# Designing an antibody against LAMTOR5

How can an antibody satisfy a surface that mixes greasy side chains, charges and exposed backbone? On the Ragulator complex protein LAMTOR5, valines and methionines lie close to acidic residues, a lysine and the end of the chain. Covering the nonpolar groups releases water favorably, but any polar group buried along with them needs a new partner.

Every structure and outcome here comes from computer prediction, with nothing measured in the laboratory.

Target sequence: METTLEQHLEDTMKNPSIVGVLCTDSQGLNLGCRGTLSDEHAGVISVLAQQAAKLTSDPTDIPVVCLESDSGNVMIQKHDGITVAVHKMAS

Starting heavy and light variable domains: VH: EVQLVQSGAEVKKPGSSVKVSCKASGYTITRTFLHWVRQAPGQSLEWIGYINPLKDSTDYNQKFKNRATLTVDNPTNTAYMELSSLRSEDTAFYYCVNPAARNHYWGQGTLVTVSS VL: DIQLTQSPSTLSASVGDRVTITCRASESLSEFPFNYLTWFQQKPGKAPKLLMYAADQLASGVPSRFSGSGSGTEFTLTISSLQPDDFATYYCQQDYGALWSFGQGTKVEVK

Co-folded model of the target and the binder:
Amino acid sequence: METTLEQHLEDTMKNPSIVGVLCTDSQGLNLGCRGTLSDEHAGVISVLAQQAAKLTSDPTDIPVVCLESDSGNVMIQKHDGITVAVHKMAS
Amino acid sequence: EVQLVQSGAEVKKPGSSVKVSCKASGYTITRTFLHWVRQAPGQSLEWIGYINPLKDSTDYNQKFKNRATLTVDNPTNTAYMELSSLRSEDTAFYYCVNPAARNHYWGQGTLVTVSS
Amino acid sequence: DIQLTQSPSTLSASVGDRVTITCRASESLSEFPFNYLTWFQQKPGKAPKLLMYAADQLASGVPSRFSGSGSGTEFTLTISSLQPDDFATYYCQQDYGALWSFGQGTKVEVK
Repeated sequence: METTLEQHLEDTMKNPSIVGVLCTDSQGLNLGCRGTLSDEHAGVISVLAQQAAKLTSDPTDIPVVCLESDSGNVMIQKHDGITVAVHKMAS
Repeated sequence: EVQLVQSGAEVKKPGSSVKVSCKASGYTITRTFLHWVRQAPGQSLEWIGYINPLKDSTDYNQKFKNRATLTVDNPTNTAYMELSSLRSEDTAFYYCVNPAARNHYWGQGTLVTVSS
Repeated sequence: DIQLTQSPSTLSASVGDRVTITCRASESLSEFPFNYLTWFQQKPGKAPKLLMYAADQLASGVPSRFSGSGSGTEFTLTISSLQPDDFATYYCQQDYGALWSFGQGTKVEVK
């Protein structure tokens, strides 16, 4: 599992529909990013995921925050203390 | 309101070419993927390819790669699908599709009939 | 090329029945956090209508009696209580890497 984060970022970006990816820890520290998502987004993405998790009553039901627009979406999910954001172009 | 309006039905002879237009309104056609799909009468759906004007890229179903050409004309907000070397098995309804995030927008379809 | 195979090809059912349609992919359509599987409904003489996206998300205006599930290579569409408006052909579709392919379709017809 060592170095798997950088490999996951690279694998995610291989999909032509994916134009950005960012991973952050529970404190908003940028753990890695590519494309349209960068350092400046890490804190906001972390906060959005944390607040969304408070809206579900079942801790095993991990919500996905989806910011949808005409051209695509940004999907954010917290998983095992790491928050992942993926910017997918509508395809 | 997003709409895709396609050109009218065409009757073609084997060996010729057809060019179907797809005029977009309610959005700028160069900002999204646009797909082309066909369906022969009574048959399943078949993907032809996509054009992504943002990255100036196209990709095609391997079956059509040497015969299909997808283009966009920015001033008229119109996409085109050209299929050459037509055969009778190319008789189908041809659709342009905008795959928006929560809803797809489909053109009304263009019947292309290939017969001698 | 990712191949999609639907089962059954034809299904006879009555209003009120629970209907399940399966779509199997030759390769995984799951790449966290996305499932790259879509369901369409098509009635004769009409363009396909988006029903489900991301395997389990209802498209706009689709009744809650429709639900989707699955991951990896196997996905299902379920109609909990079939209505007269639901007699149609259903297609699964994958969009991994913006490359589309469709299942062969499942026709749901009156018993």

Numbering runs sequentially along each chain, without a standard antibody scheme. Each variant is built on the best design so far and compared with it.

## Light P33D

Light P33, in CDR-L1, only grazes target Q77. Can we order P33D without worrying about losing binding?

Yes, predicted binding holds steady. The aspartate also just brushes target Q77, so its charge seems to find no use. The change is not kept.

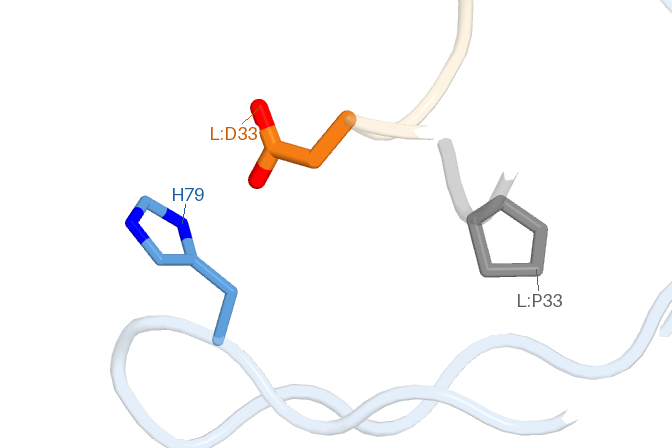
Light P33D near target H79, with the old binder laid onto the new pose, the old side chain gray, the new one orange and target residues blue. Here and below, any dashes link polar atoms that lie close in one sampled model; only those that persist from model to model count as bonds in the text.

## Heavy P99Y

Heavy P99, in CDR-H3, rests against S91, the target's terminal residue. If we introduce P99Y, should we expect an improvement?

No, expect a decline. The variant cannot be placed reliably on the target. Tyrosine may be too bulky here, or the loop may need proline's rigid backbone. Proline stays.

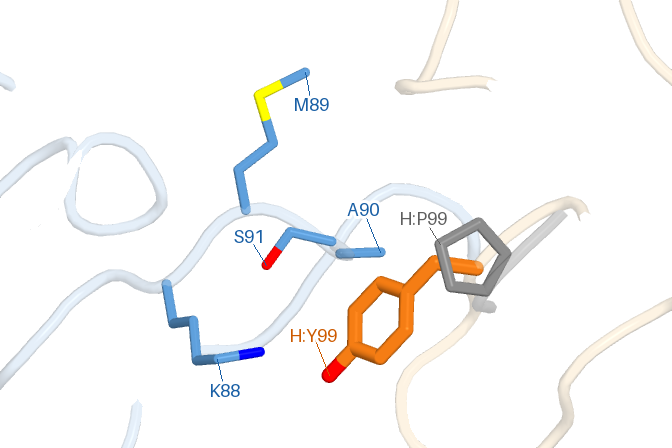
Heavy P99Y beside target K88 through S91, with the variant laid onto the earlier pose.

## Heavy P99Y and light W100G

Across from heavy P99, light W100 in CDR-L3 hydrogen-bonds to the backbone of target S91. With both P99Y and W100G, would the binder hold on more firmly?

No, less firmly in the prediction, and the pose is again uncertain. Glycine frees space but removes the indole's hydrogen-bond donor. Since P99Y is costly alone, the effect of W100G remains unknown. Neither is kept.

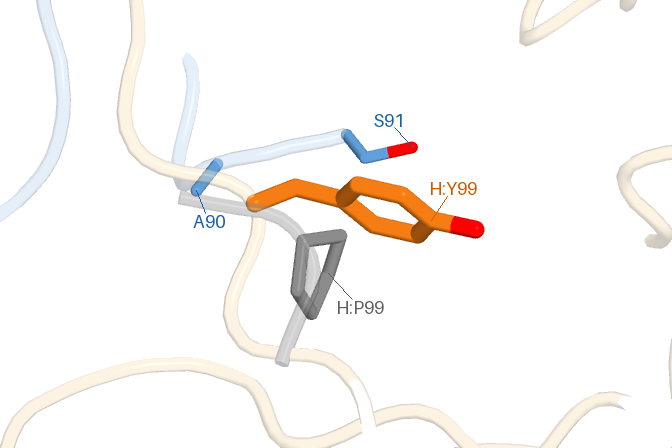
Heavy P99Y near target A90 and S91.

## Heavy F33I and light G97D

Heavy F33, in CDR-H1, lies against target M89 and S91, while light G97, in CDR-L3, skims target N15, P16 and S17. Is it safe to order F33I with G97D?

No, binding likely drops, and no dependable pose emerges. Isoleucine lacks the flat ring, and aspartate adds charge where there was no side chain. Either could be responsible, and both are set aside.

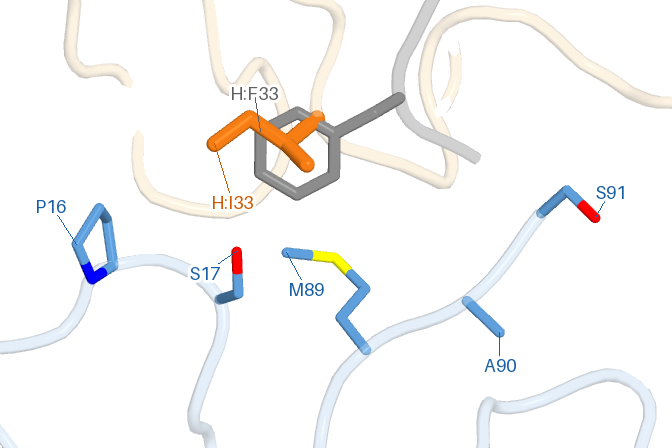
Heavy F33I with target P16, S17 and M89 through S91.

## Heavy A100T and A101T

These CDR-H3 alanines make only glancing contact, heavy A100 with target D70 and A90, and heavy A101 with the target's E68 to N73 turn and A90. Should we expect two threonines to do better?

Yes, a large improvement is predicted. Heavy T100 hydrogen-bonds to target D70. Heavy T101 sits against target E68 and D70 and bonds to the backbone of S69, D70 and G72. The heavy R102 backbone and heavy N103 also gain bonds to target D70.

Threonine's hydroxyl likely satisfies the turn's exposed polar groups while its methyl adds close contact. The pair shares the credit and is carried forward.

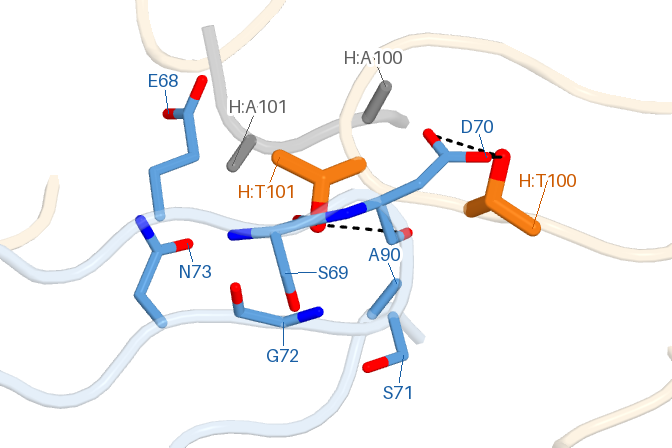
Heavy A100T and A101T beside target E68 through N73 and A90.

## Heavy R102K

Heavy R102, in CDR-H3, forms a salt bridge with target E68, bonds to its backbone and also contacts target S69 and D70. Would R102K give a firmer hold?

No, the modelled hold is about the same. Lysine keeps only the salt bridge, while light D95 gains one with target K88. The positive charge may be what matters most, though shifts elsewhere could mask a loss. Arginine stays.

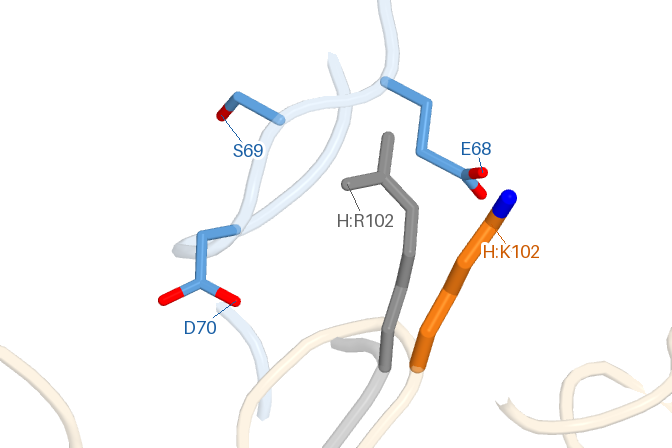
Heavy R102K with target E68, S69 and D70.

## Light F34I and Y53P

Light F34, in CDR-L1, lies against target M75 and K88, and the framework residue light Y53 hydrogen-bonds to target E68. Can we order F34I with Y53P without losing binding?

Yes, predicted binding holds steady. Isoleucine keeps the ring's partners, proline loses touch with the target, and heavy T32 gains contact with target S71. Neither aromatic ring appears essential, although the changes could offset each other. Neither is kept.

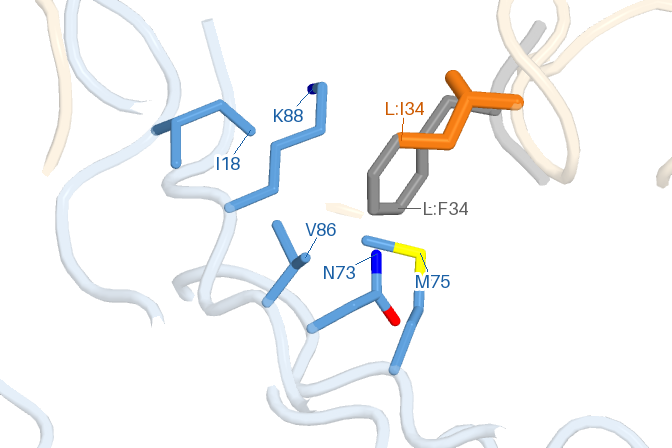
Light F34I with target I18, N73, M75, V86 and K88.

## Heavy T100A, heavy T101A and light G97D

The two heavy threonines bond to the turn around target D70, and light G97 skims target N15 through S17. If we restore the alanines and introduce G97D, should we expect an improvement?

No, expect a decline. The pose shifts, the bonds to target D70 disappear, and light E31 comes close to the like charge of target D11. Light D97 hardly engages the target. This fits a role for the threonines, though G97D may contribute. All three changes are dropped.

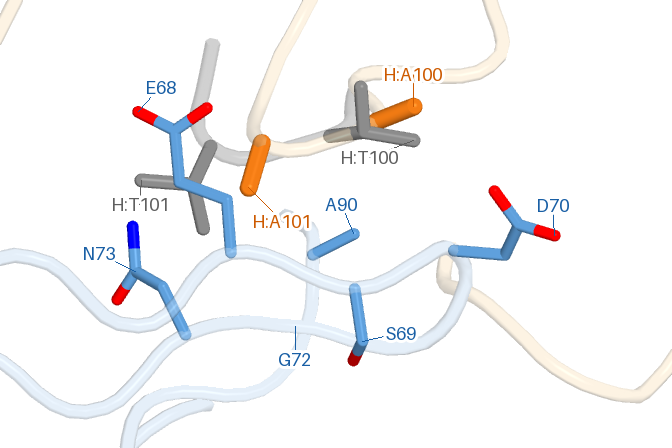
Heavy T100A and T101A near target E68, S69, D70 and G72, with the old binder laid onto the new pose.

## Light P33K

In the best design so far, light P33 rests on target M75. Would P33K make the binder hold on more firmly?

Yes, more firmly in the prediction. Lysine contacts both target V64 and M75, and neighboring light F32 moves from target V64 to T12 and V86. Lysine's long hydrocarbon stem probably reaches nonpolar surface that proline, or the aspartate tried earlier, cannot. P33K is carried forward.

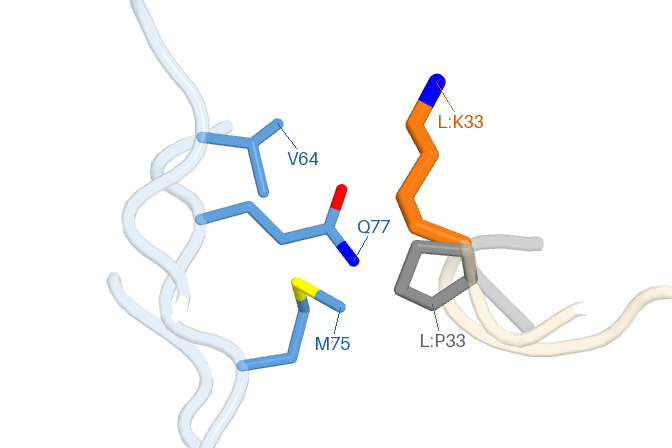
Light P33K with target V64, M75 and Q77.

## Heavy L34M and light F32W

Heavy L34, in CDR-H1, has no lasting target contact, while light F32, in CDR-L1, touches target T12 and V86. Is L34M with F32W safe to order?

No, predicted binding drops sharply. Heavy M34 stays off the target. Light W32 meets target H8, V84 and V86 and hydrogen-bonds to T12, while light D95 loses its bond to target S91. These contacts do not explain so large a fall or show which change causes it. Neither is kept.

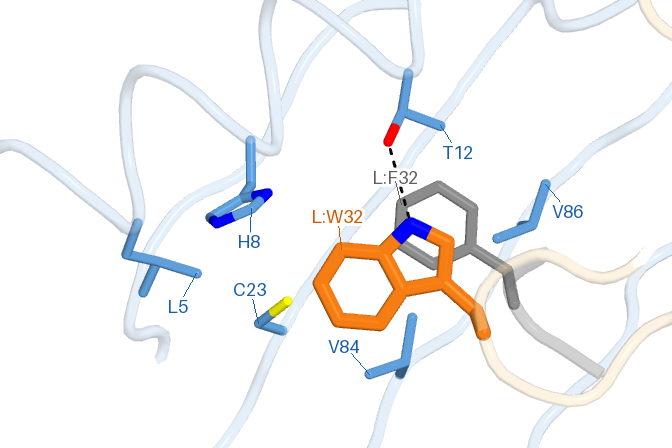
Light F32W among target H8, T12, V84 and V86, with the old binder laid onto the new pose.

## Heavy F33L and P99Y

Heavy F33 now touches target P16, M89 and S91, and heavy P99 also meets S91. Should we expect F33L with P99Y to improve the binder?

No, expect a steep decline, with no trustworthy pose. Altering both residues plausibly disrupts the fit around the target's tail, but P99Y is already unfavorable, so leucine's share is unclear. Both are discarded.

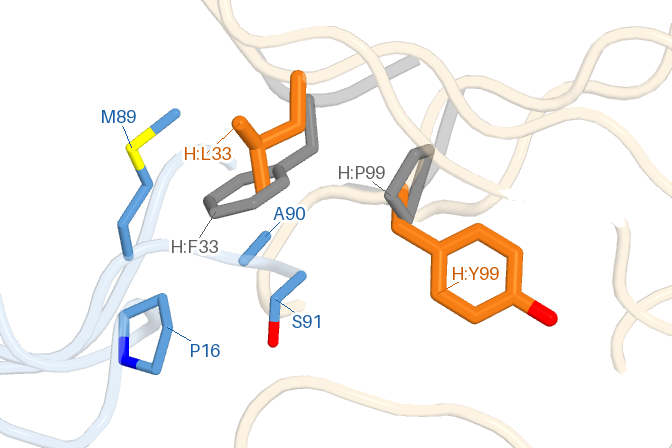
Heavy F33L and P99Y near target P16, M89 and S91, with the variant laid onto the earlier pose.

## Heavy N52F, light F32W and light L99K

Heavy N52, in CDR-H2, brushes target P16 and M89. Light F32 touches target T12 and V86, and light L99, in CDR-L3, makes no regular contact. With N52F, F32W and L99K, would the hold be firmer?

Yes, the prediction is a firmer hold. Heavy F52 rests on target V19, and light W32 covers target M75, V84 and V86, while light K99 stays clear. Nearby, heavy Y50 gains contact with target P16, and heavy K55 bonds to the backbone of target N15.

Covering more nonpolar surface is a likely reason, but no change is isolated. The tryptophan sits differently than it does alongside heavy L34M, so context seems to matter. All three are carried forward.

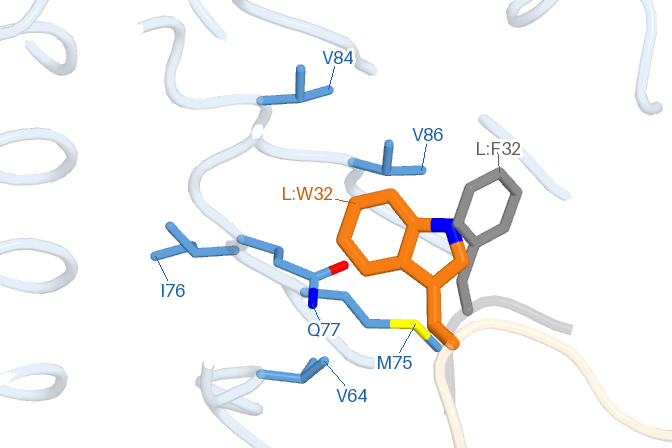
Light F32W with target V64, M75, V84 and V86, with the old binder laid onto the new pose.

## Heavy P99Q

Heavy P99 still rests against target S91. Can we order P99Q without losing binding?

No, binding likely drops. Glutamine leaves target S91 and only grazes A90. Some contacts form elsewhere, but heavy R102 and light Y53 lose hydrogen bonds to target E68. Proline may position the loop in a way that neither glutamine nor tyrosine can, and it stays.

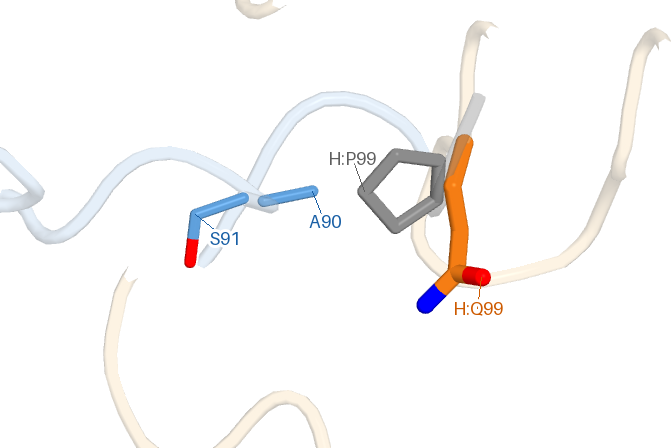
Heavy P99Q near target A90 and S91.

## Heavy Y50E

Heavy Y50, in CDR-H2, lies against target P16. If we introduce Y50E, should we expect an improvement?

No, expect a large decline, and the complex can no longer be modelled with confidence. Aromatic faces stack well on proline rings, whereas glutamate probably pays to shed water without finding a partner. Tyrosine stays.

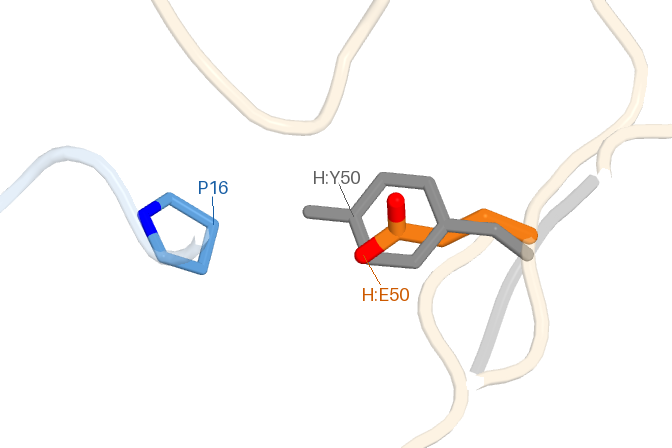
Heavy Y50E beside target P16.

## Light F34Q

Light F34 now lies against target C66 and M75. Would F34Q give a firmer hold?

Yes, the modelled hold is firmer. Glutamine itself only skims target C66, N73 and M75. However, light K33 gains contact with target V64 and a bond to the backbone of I62, and light A98 meets target P16. The benefit seems indirect, perhaps because the loop settles differently with a slimmer, more flexible side chain. F34Q is carried forward.

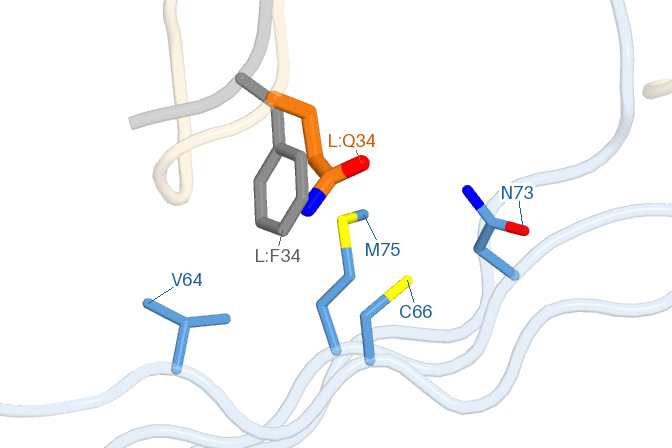
Light F34Q with target V64, C66, N73 and M75.

## Heavy P99L, heavy N103L and light Y96F

Heavy P99 meets target S91, heavy N103 in CDR-H3 brushes target D70, and the backbone of light Y96 in CDR-L3 bonds to target K88. Are P99L, N103L and Y96F safe to order together?

No, binding likely drops. Heavy L99 and light F96 preserve the old contacts, but heavy L103 leaves the target, and both heavy T100 and T101 lose bonds to target D70. The leucines may reshape CDR-H3, though the blame cannot be assigned. None is kept.

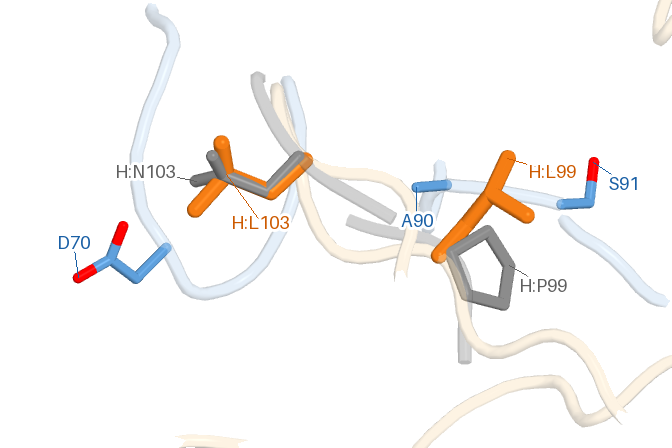
Heavy P99L and N103L with target D70, A90 and S91.

## Heavy F33Y, K55I and R102V

Heavy F33 touches target P16, S17 and S91. Heavy K55, in CDR-H2, bonds to the backbone of target M13, N15 and I18, and heavy R102 pairs with target E68. Should we expect F33Y, K55I and R102V to help?

No, expect a severe decline and an unreliable pose. Isoleucine and valine cannot supply the side-chain bonds of the residues they replace, which is a plausible cause. The tyrosine's own effect is unknown. All three are dropped.

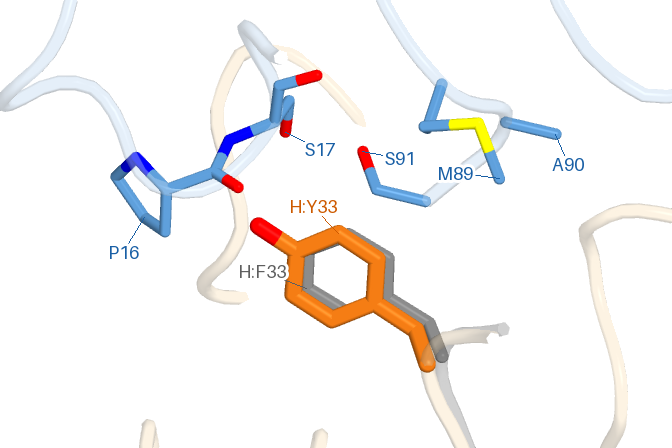
Heavy F33Y near target P16, S17 and S91, with the variant laid onto the earlier pose.

## Heavy F52D, heavy S57Q and light Y36N

In CDR-H2, heavy F52 rests on target V19 and heavy S57 grazes target P16. Light Y36, in CDR-L1, lies against target K88. With F52D, S57Q and Y36N, would the binder hold on more firmly?

No, far less firmly in the prediction. Light N36 hydrogen-bonds to target K88, but heavy D52 only brushes target P16 and heavy Q57 makes no lasting contact. Heavy K55 also leaves target V19. Uncovering that valine may contribute, though the changes are not separated. None is kept.

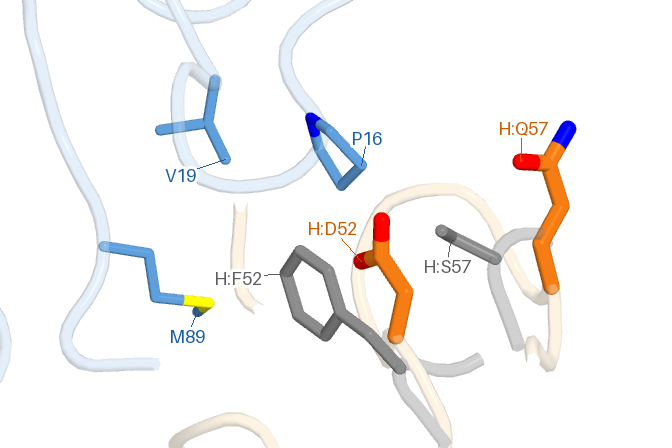
Heavy F52D and S57Q with target P16, V19 and M89.

## What this target wants from a binder

The best design overall carries heavy N52F, A100T and A101T with light F32W, P33K, F34Q and L99K. It has a confidently modelled interface and is predicted to bind far better than the start.

Its sequence is: VH: EVQLVQSGAEVKKPGSSVKVSCKASGYTITRTFLHWVRQAPGQSLEWIGYIFPLKDSTDYNQKFKNRATLTVDNPTNTAYMELSSLRSEDTAFYYCVNPTTRNHYWGQGTLVTVSS VL: DIQLTQSPSTLSASVGDRVTITCRASESLSEWKQNYLTWFQQKPGKAPKLLMYAADQLASGVPSRFSGSGSGTEFTLTISSLQPDDFATYYCQQDYGAKWSFGQGTKVEVK

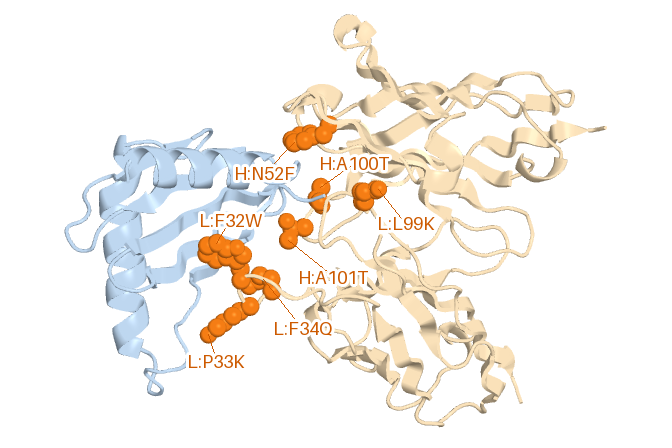
The final complex, with the target pale blue, the binder pale orange and side chains that differ from the start as orange spheres.

At the target's acidic turn, the predictions favor small hydrogen-bonding side chains, here heavy T100 and T101 around target D70, with arginine or lysine at heavy 102 facing target E68.

Along the target's M13 to V19 stretch, they favor aromatic rings at heavy 33, 50 and 52, with heavy K55 bonding to the backbone. At target S91 they favor heavy P99, in a fit supported by bonds from heavy H35 and light W100.

On the nonpolar strands around target V64, M75, V84 and V86, the favored combination is broad light W32, flexible light Q34 and long light K33, which in the final model also forms a salt bridge with target D61.

The predictions argue against replacing heavy P99 or putting an acid at heavy 50. With less certainty, because those changes come in groups, they also discourage an acid at heavy 52 or light 97, replacing heavy F33, and trading the charges at heavy 55 and 102 for hydrocarbon.